Engineer: A methionine sits in the middle of this site, where a hydrophobic stretch of helix gives way to charged residues. The target is an RNA-binding protein from unclassified Candidatus Omnitrophota.

Target sequence: MRKQAASIKEVLKDVLKGMSGEKKQKIDRIKEAWLGALEPTASAHAQPVAFKAKRLVVSIDSSAWMYELNLKKPQIHRQLNEKLKKDDIFIKEMVFRIGEV

Starting minibinder: SDKEILKLINETAERAKELFKSPKLGKKMGARVVKAGLRLLSHGVSEDDIRKALDIILKMVKDFAEDNN

Predicted structure:
Amino acid sequence: MRKQAASIKEVLKDVLKGMSGEKKQKIDRIKEAWLGALEPTASAHAQPVAFKAKRLVVSIDSSAWMYELNLKKPQIHRQLNEKLKKDDIFIKEMVFRIGEV
Amino acid sequence: SDKEILKLINETAERAKELFKSPKLGKKMGARVVKAGLRLLSHGVSEDDIRKALDIILKMVKDFAEDNN
């Protein structure tokens, strides 16, 4: 049995776990900022679901909320980036999609 | 030698750190590379295999950094 090959595999798995943890921490920080940028009633109907390549995807559960939030999108975008500056997170683009919340 | 392996680990960690625009994330990733390299050394992995593993780790870090920069 090659103990060295198993050790390398375990080390690579741990590096990947660390990167996944960093991804999860980043989306959690964005979700916290999102809750602070919206009224509670609005945040119940819209939440961030993914962040990749500086692109934030927000799931919104109805066309009525989609319309209202699109009107505020530039304001929300600016507020998020201001709140997230301390975390070294920058949102280049926000994409609103209809989906479960 | 252990000294050469430690030098390789530290150099790799510095290269990983430099891949990130965020100094905070770069430091965390550099520390992960050091931890990974030391773990391989402590398990008796050969210098050649440590070098290969660190190259793989740098590729993983590079892909991760491109998503975060």
């Amino acid at each position: 049995m090659r103990k060295q090959a198993a050790s390398i595999k375990e080390v690579l798995k741990d590096v990947l776990k660390g990167m996944s943890g960093e991804k999860k921490q980043k989306i959690d920080r964005i979700k916290e900022a999102w809750l602070g940028a919206l009224e509670p009633t609005a945040s119940a109907h819209a939440q961030p679901v993914a962040f990749k390549a500086k692109r934030l995807v927000v799931s919104i559960d109805s066309s009525a909320w989609m319309y209202e939030l699109n009107l505020k999108k530039p304001q929300i975008h600016r507020q998020l980036n201001e709140k997230l500056k301390k975390d070294d997170i920058f949102i280049k683009e926000m994409v609103f999609r209809i989906g479960e919340v | 030698s252990d000294k050469e392996i430690l030098k390789l680990i530290n150099e790799t960690a510095e290269r990983a750190k430099e891949l990130f625009k965020s100094p905070k994330l770069g430091k965390k990733m550099g520390a992960r590379v050091v931890k990974a390299g030391l773990r391989l050394l402590s398990h008796g992995v050969s210098e050649d295999d440590i070098r290969k593993a660190l190259d793989i780790i740098l590729k993983m870090v590079k892909d991760f950094a491109e998503d975060n920069n």

How do they fit together?

Analyst: The structures and outcomes here are all computed predictions, with no experiment behind them. The binder's second and third helices cover the target's I8, V11, L12, V15, L16 and that methionine, M19. Salt bridges and hydrogen bonds border this strip.

Engineer: What happens with S22→D and A36→P in the binder?

Analyst: Predicted binding is reduced. Loop residue S22 only grazes target D88, and A36 lightly touches target V11 and V15. The mutant cannot be placed reliably on the target. Proline probably disrupts the second helix, though neither substitution is tested alone.

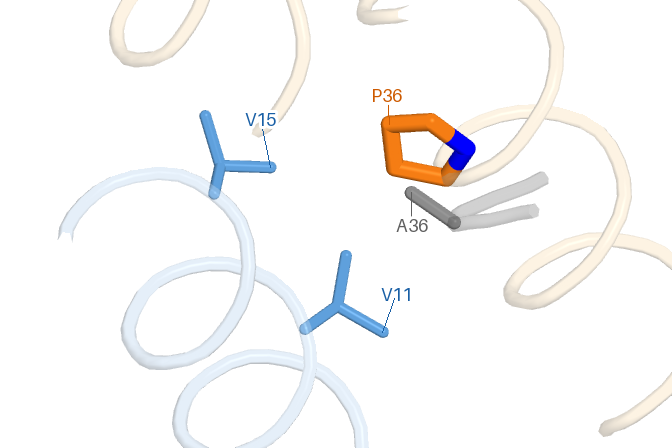
A36→P beside target V11 and V15, with the old side chain gray, the new one orange and target residues blue. Throughout, dashed lines are the polar contacts of just the one model drawn; some don't hold up in repeat predictions, and the text doesn't count them.

Engineer: And H43→L, further along that helix?

Analyst: Predicted binding is essentially unchanged. Histidine rests against target S7 and hydrogen-bonds to it, whereas leucine just brushes S7 and V11. Binder R32 gains contact with target V15, but the starting design stays.

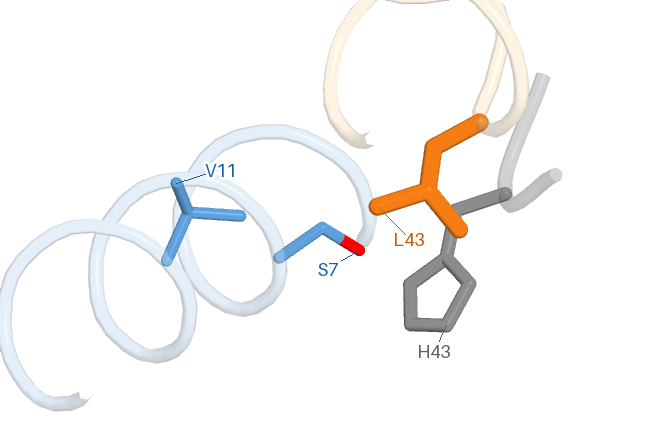
H43→L with target S7 and V11.

Engineer: What about S22→N by itself?

Analyst: The modelled interface holds steady. Asparagine, like serine, is small and polar and scarcely reaches target D88, so there seems little to gain or lose.

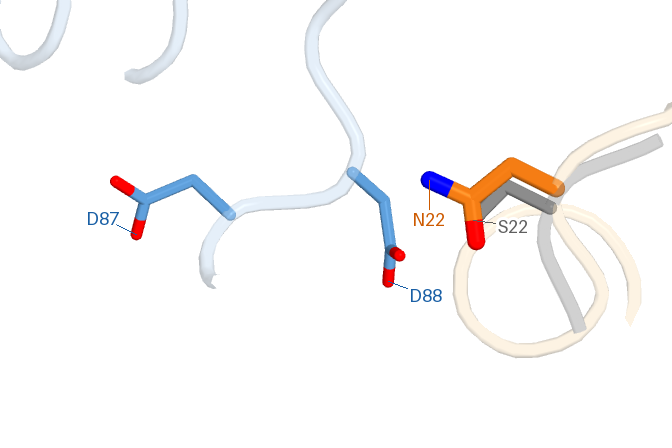
S22→N near target D87 and D88.

Engineer: How does K21→Y with F64→W fare?

Analyst: The modelled interface deteriorates. Originally, loop residue K21 lies near the like charge of target K54, while F64 on the third helix presses against target M19 and E22. The mutant has no dependable placement, so its contacts offer no explanation. Tryptophan may be too bulky, but tyrosine could also be responsible.

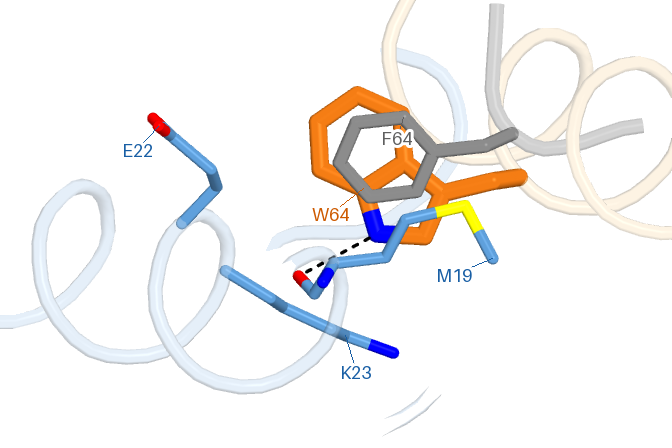
F64→W with target M19, E22 and K23.

Engineer: Suppose R32→Y comes with F64→L?

Analyst: That pair reduces predicted binding. R32, on the second helix, lies against target G18 and forms a salt bridge with E22. The substitutions remove that charge and the ring against target M19, and leave the binder's placement uncertain. Either loss could matter.

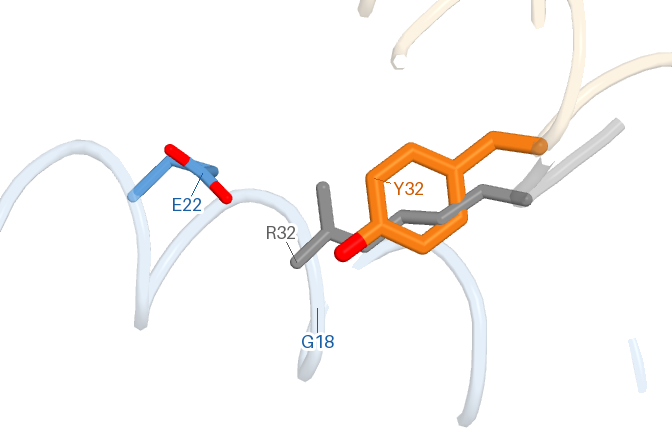
R32→Y with target G18 and E22.

Engineer: What do H43→F and V45→T do?

Analyst: They leave predicted binding about the same. Phenylalanine still leans on target S7, without the hydrogen bond. In the following loop, threonine keeps valine's contact with target I8 but loses Q4. This end of the interface appears tolerant.

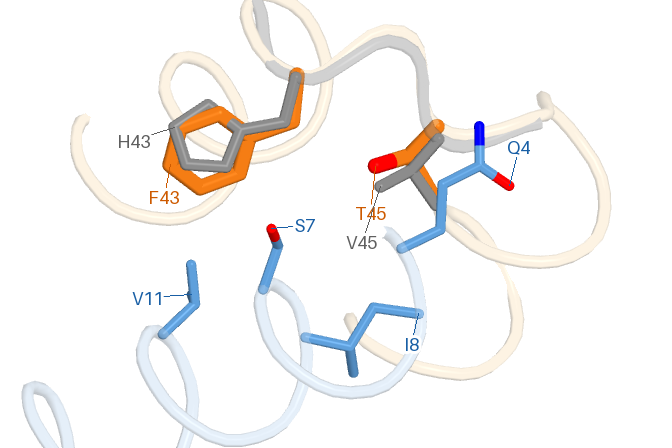
H43→F and V45→T with target Q4, S7, I8 and V11.

Engineer: And K28→N together with M60→L?

Analyst: Predicted binding is reduced for this mutant. On the second helix, K28's salt bridge to target E22 dwindles to a faint touch. On the third, M60 spans target L12, L16 and M19, while leucine misses L12. Lost charge pairing and shorter reach are both plausible causes.

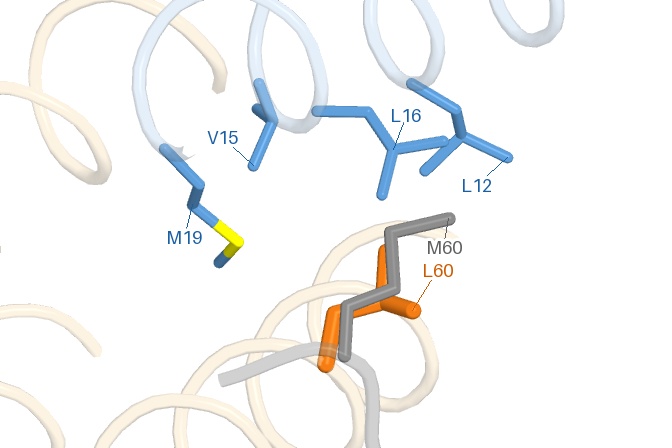
M60→L with target L12, V15, L16 and M19.

Engineer: Does H43→V make a difference?

Analyst: Predicted binding is unchanged, or nearly so. Valine hardly reaches target S7, suggesting that histidine's packing and hydrogen bond there are dispensable. The starting sequence remains the best design so far.

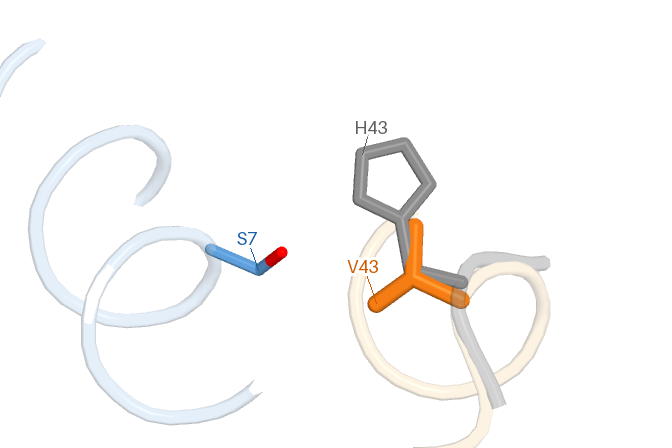
H43→V beside target S7.

Engineer: What about N68→Q, at the end of the third helix?

Analyst: Predicted binding is improved, and this becomes the best design so far. Both amides hydrogen-bond to target K26, and the longer glutamine may do so more comfortably. The contacts don't establish why it helps, since binder M29 and M60 lose target M19, and binder R32 loses its salt bridge to target E22.

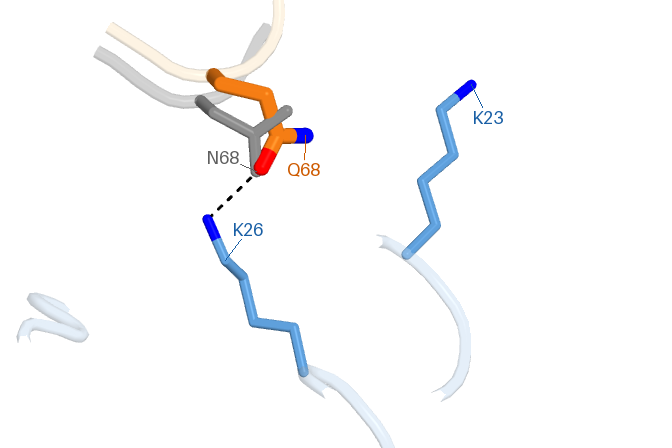
N68→Q with target K23 and K26.

Engineer: On that background, what comes of R32→M and H43→Y?

Analyst: The modelled interface improves, and both are carried forward. Methionine lies against target V15, where arginine met G18. Tyrosine gives up the hydrogen bond to target S7 but covers S7 and V11, and binder M60 regains target M19. Better coverage of the hydrophobic strip may explain the gain, which can't be assigned to either substitution alone.

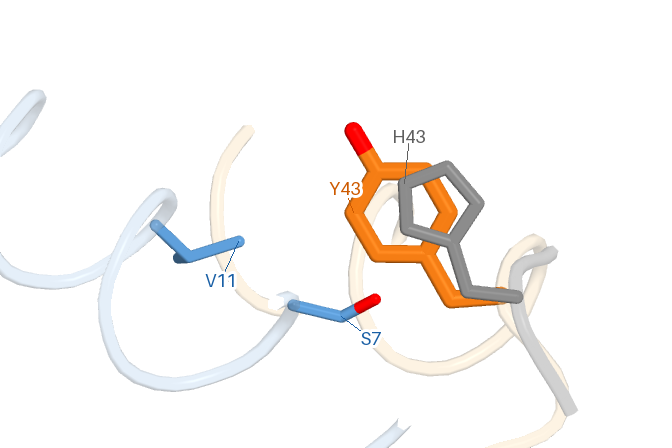
H43→Y with target S7 and V11.

Engineer: What does the charge reversal K21→D do?

Analyst: It improves predicted binding and joins the best design so far. Lysine has no consistent target contact by now, whereas aspartate forms a salt bridge with target K54, the likely source of the gain. Nearby contacts shift too: binder D67 gains a salt bridge with target K23 and contact with K52, while losing a hydrogen bond to A53. Binder M29 returns to target M19.

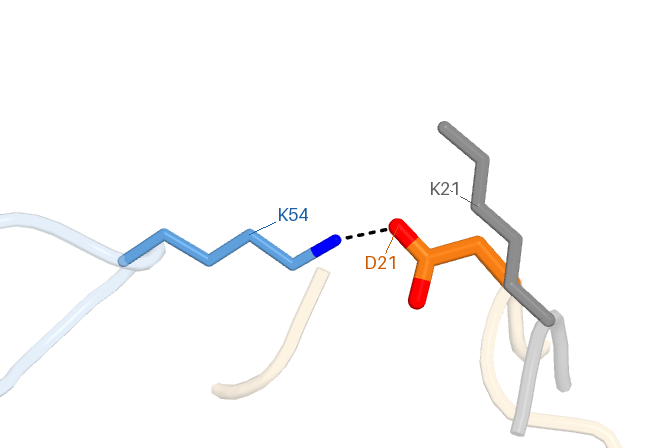
K21→D beside target K54.

Engineer: And M60→K?

Analyst: Predicted binding shows no real change, so methionine stays. Lysine keeps target L16 and M19 but loses L12, and binder M29 and F64 lose target M19 and K23, respectively. Lysine's long hydrocarbon stem may partly replace methionine. Losing L12 therefore needn't be what hurts the earlier mutant carrying M60→L.

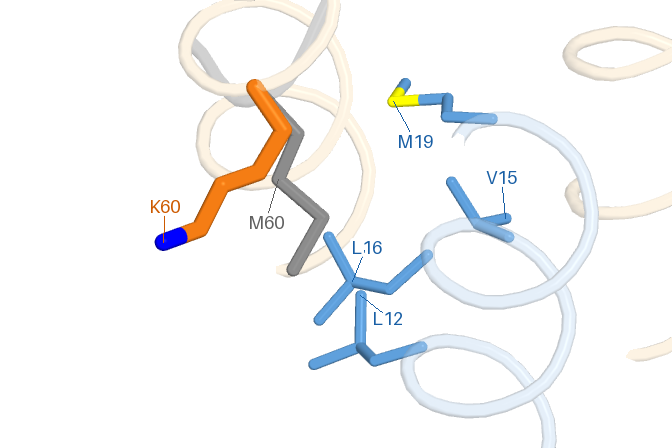
M60→K with target L12, V15, L16 and M19.

Engineer: How about R39→K, on the second helix?

Analyst: The modelled interface is about as good as before, and arginine stays. Either side chain lies against target V11 and pairs with D14, so a long, positive residue seems sufficient. Binder Y43 gains contacts, including a hydrogen bond to target E10, while binder G44 loses its backbone hydrogen bond to target Q4.

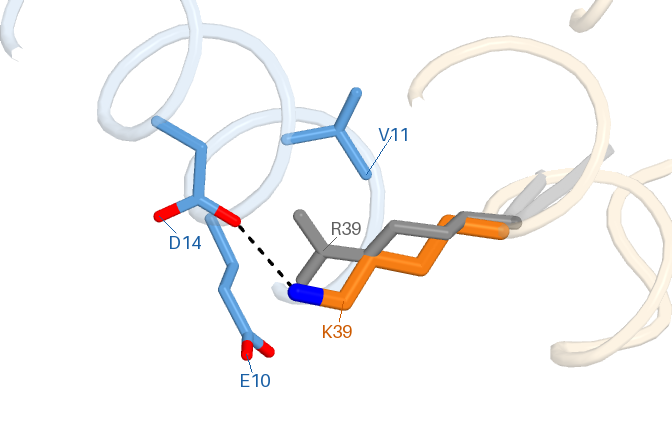
R39→K with target E10, V11 and D14.

Engineer: What follows from Y43→N?

Analyst: Predicted binding stays level, and the substitution isn't kept. Tyrosine's packing against target S7 shrinks to a light touch, while the backbone of binder S46 gains a hydrogen bond to target Q4. The ring appears unnecessary, which hints that R32→M matters more in the earlier pair.

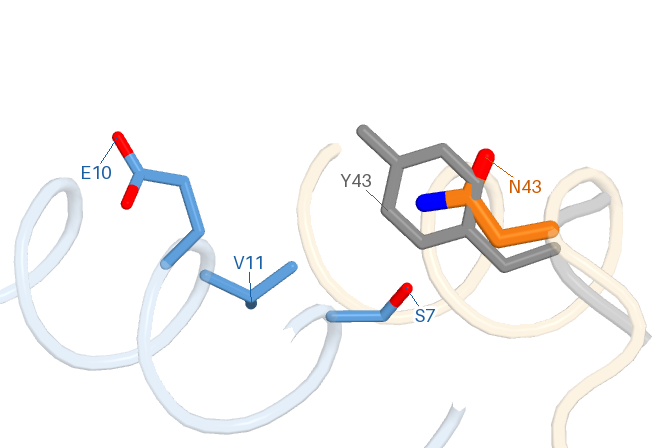
Y43→N with target S7, E10 and V11.

Engineer: And F64→I?

Analyst: Predicted binding is sharply reduced. In the best design so far, phenylalanine covers target M19 and K23, but isoleucine reaches only M19. New contacts from binder M29 and M32 don't compensate. The ring probably bridges the methionine and the lysine's hydrocarbon stem in a way a shorter, branched side chain cannot.

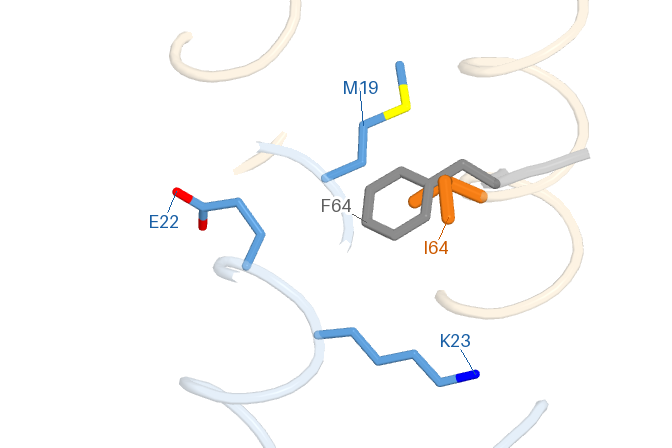
F64→I with target M19, E22 and K23.

Engineer: What about L40→I, on the second helix?

Analyst: This leaves predicted binding effectively unchanged, so leucine stays. Both isomers sit against target I8 and V11, although binder I57 loses target V15. The patch seems to accept either hydrophobic shape.

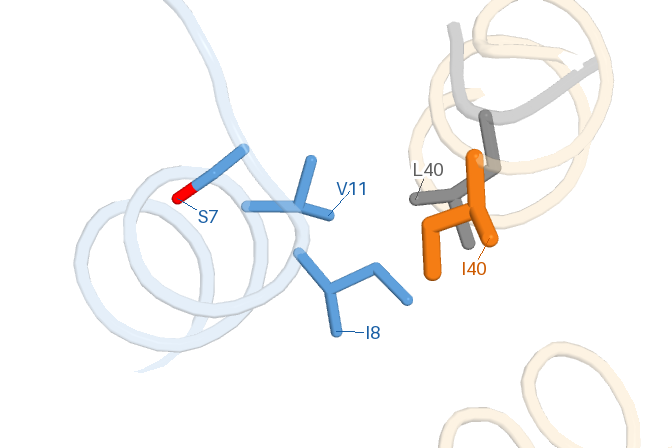
L40→I with target S7, I8 and V11.

Engineer: How does F64→V fare?

Analyst: The modelled interface deteriorates greatly. Valine keeps phenylalanine's contact with target M19 but loses K23, and added packing of binder Q68 against target K26 doesn't rescue it. As with isoleucine, short reach is a likely cause, and branching near the backbone may also suit the helix poorly.

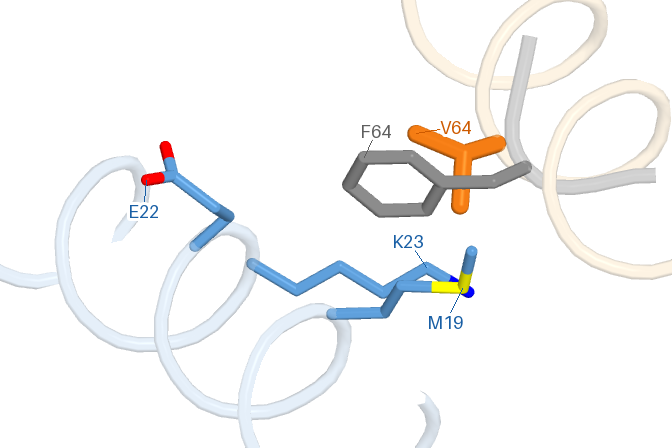
F64→V with target M19, E22 and K23.

Engineer: Which design is best overall?

Analyst: The one carrying K21→D, R32→M, H43→Y and N68→Q. Its predicted binding is greatly improved over the start, and its interface is modelled with confidence.

Its sequence: SDKEILKLINETAERAKELFDSPKLGKKMGAMVVKAGLRLLSYGVSEDDIRKALDIILKMVKDFAEDQN

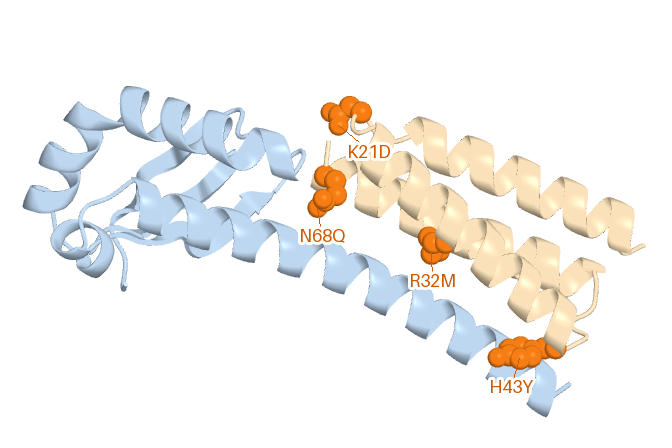
The whole final complex, with the target pale blue, the binder pale orange and side chains that differ from the start as orange spheres.

Engineer: So what does this target want from a binder?

Analyst: The predictions favor a hydrophobic face along the target helix from I8 to M19, supplied by binder M29, M32, L40, V45, I56, I57, M60, V61 and F64. The clearest preference is for phenylalanine at 64, spanning target M19 and K23.

Around that face they favor complementary charges: binder D21 opposite target K54, D67 opposite K23, K28 opposite E22, and arginine or lysine at 39 opposite D14. Glutamine at binder position 68 is preferred to asparagine beside target K26. Position 43 tolerates varied side chains, 40 accepts isoleucine and 60 accepts lysine.

They argue against isoleucine or valine at 64 and a lysine facing target K54. Proline within the second helix, tryptophan or leucine at 64, and removing the charge at 28 also look risky, though that evidence comes only from paired substitutions.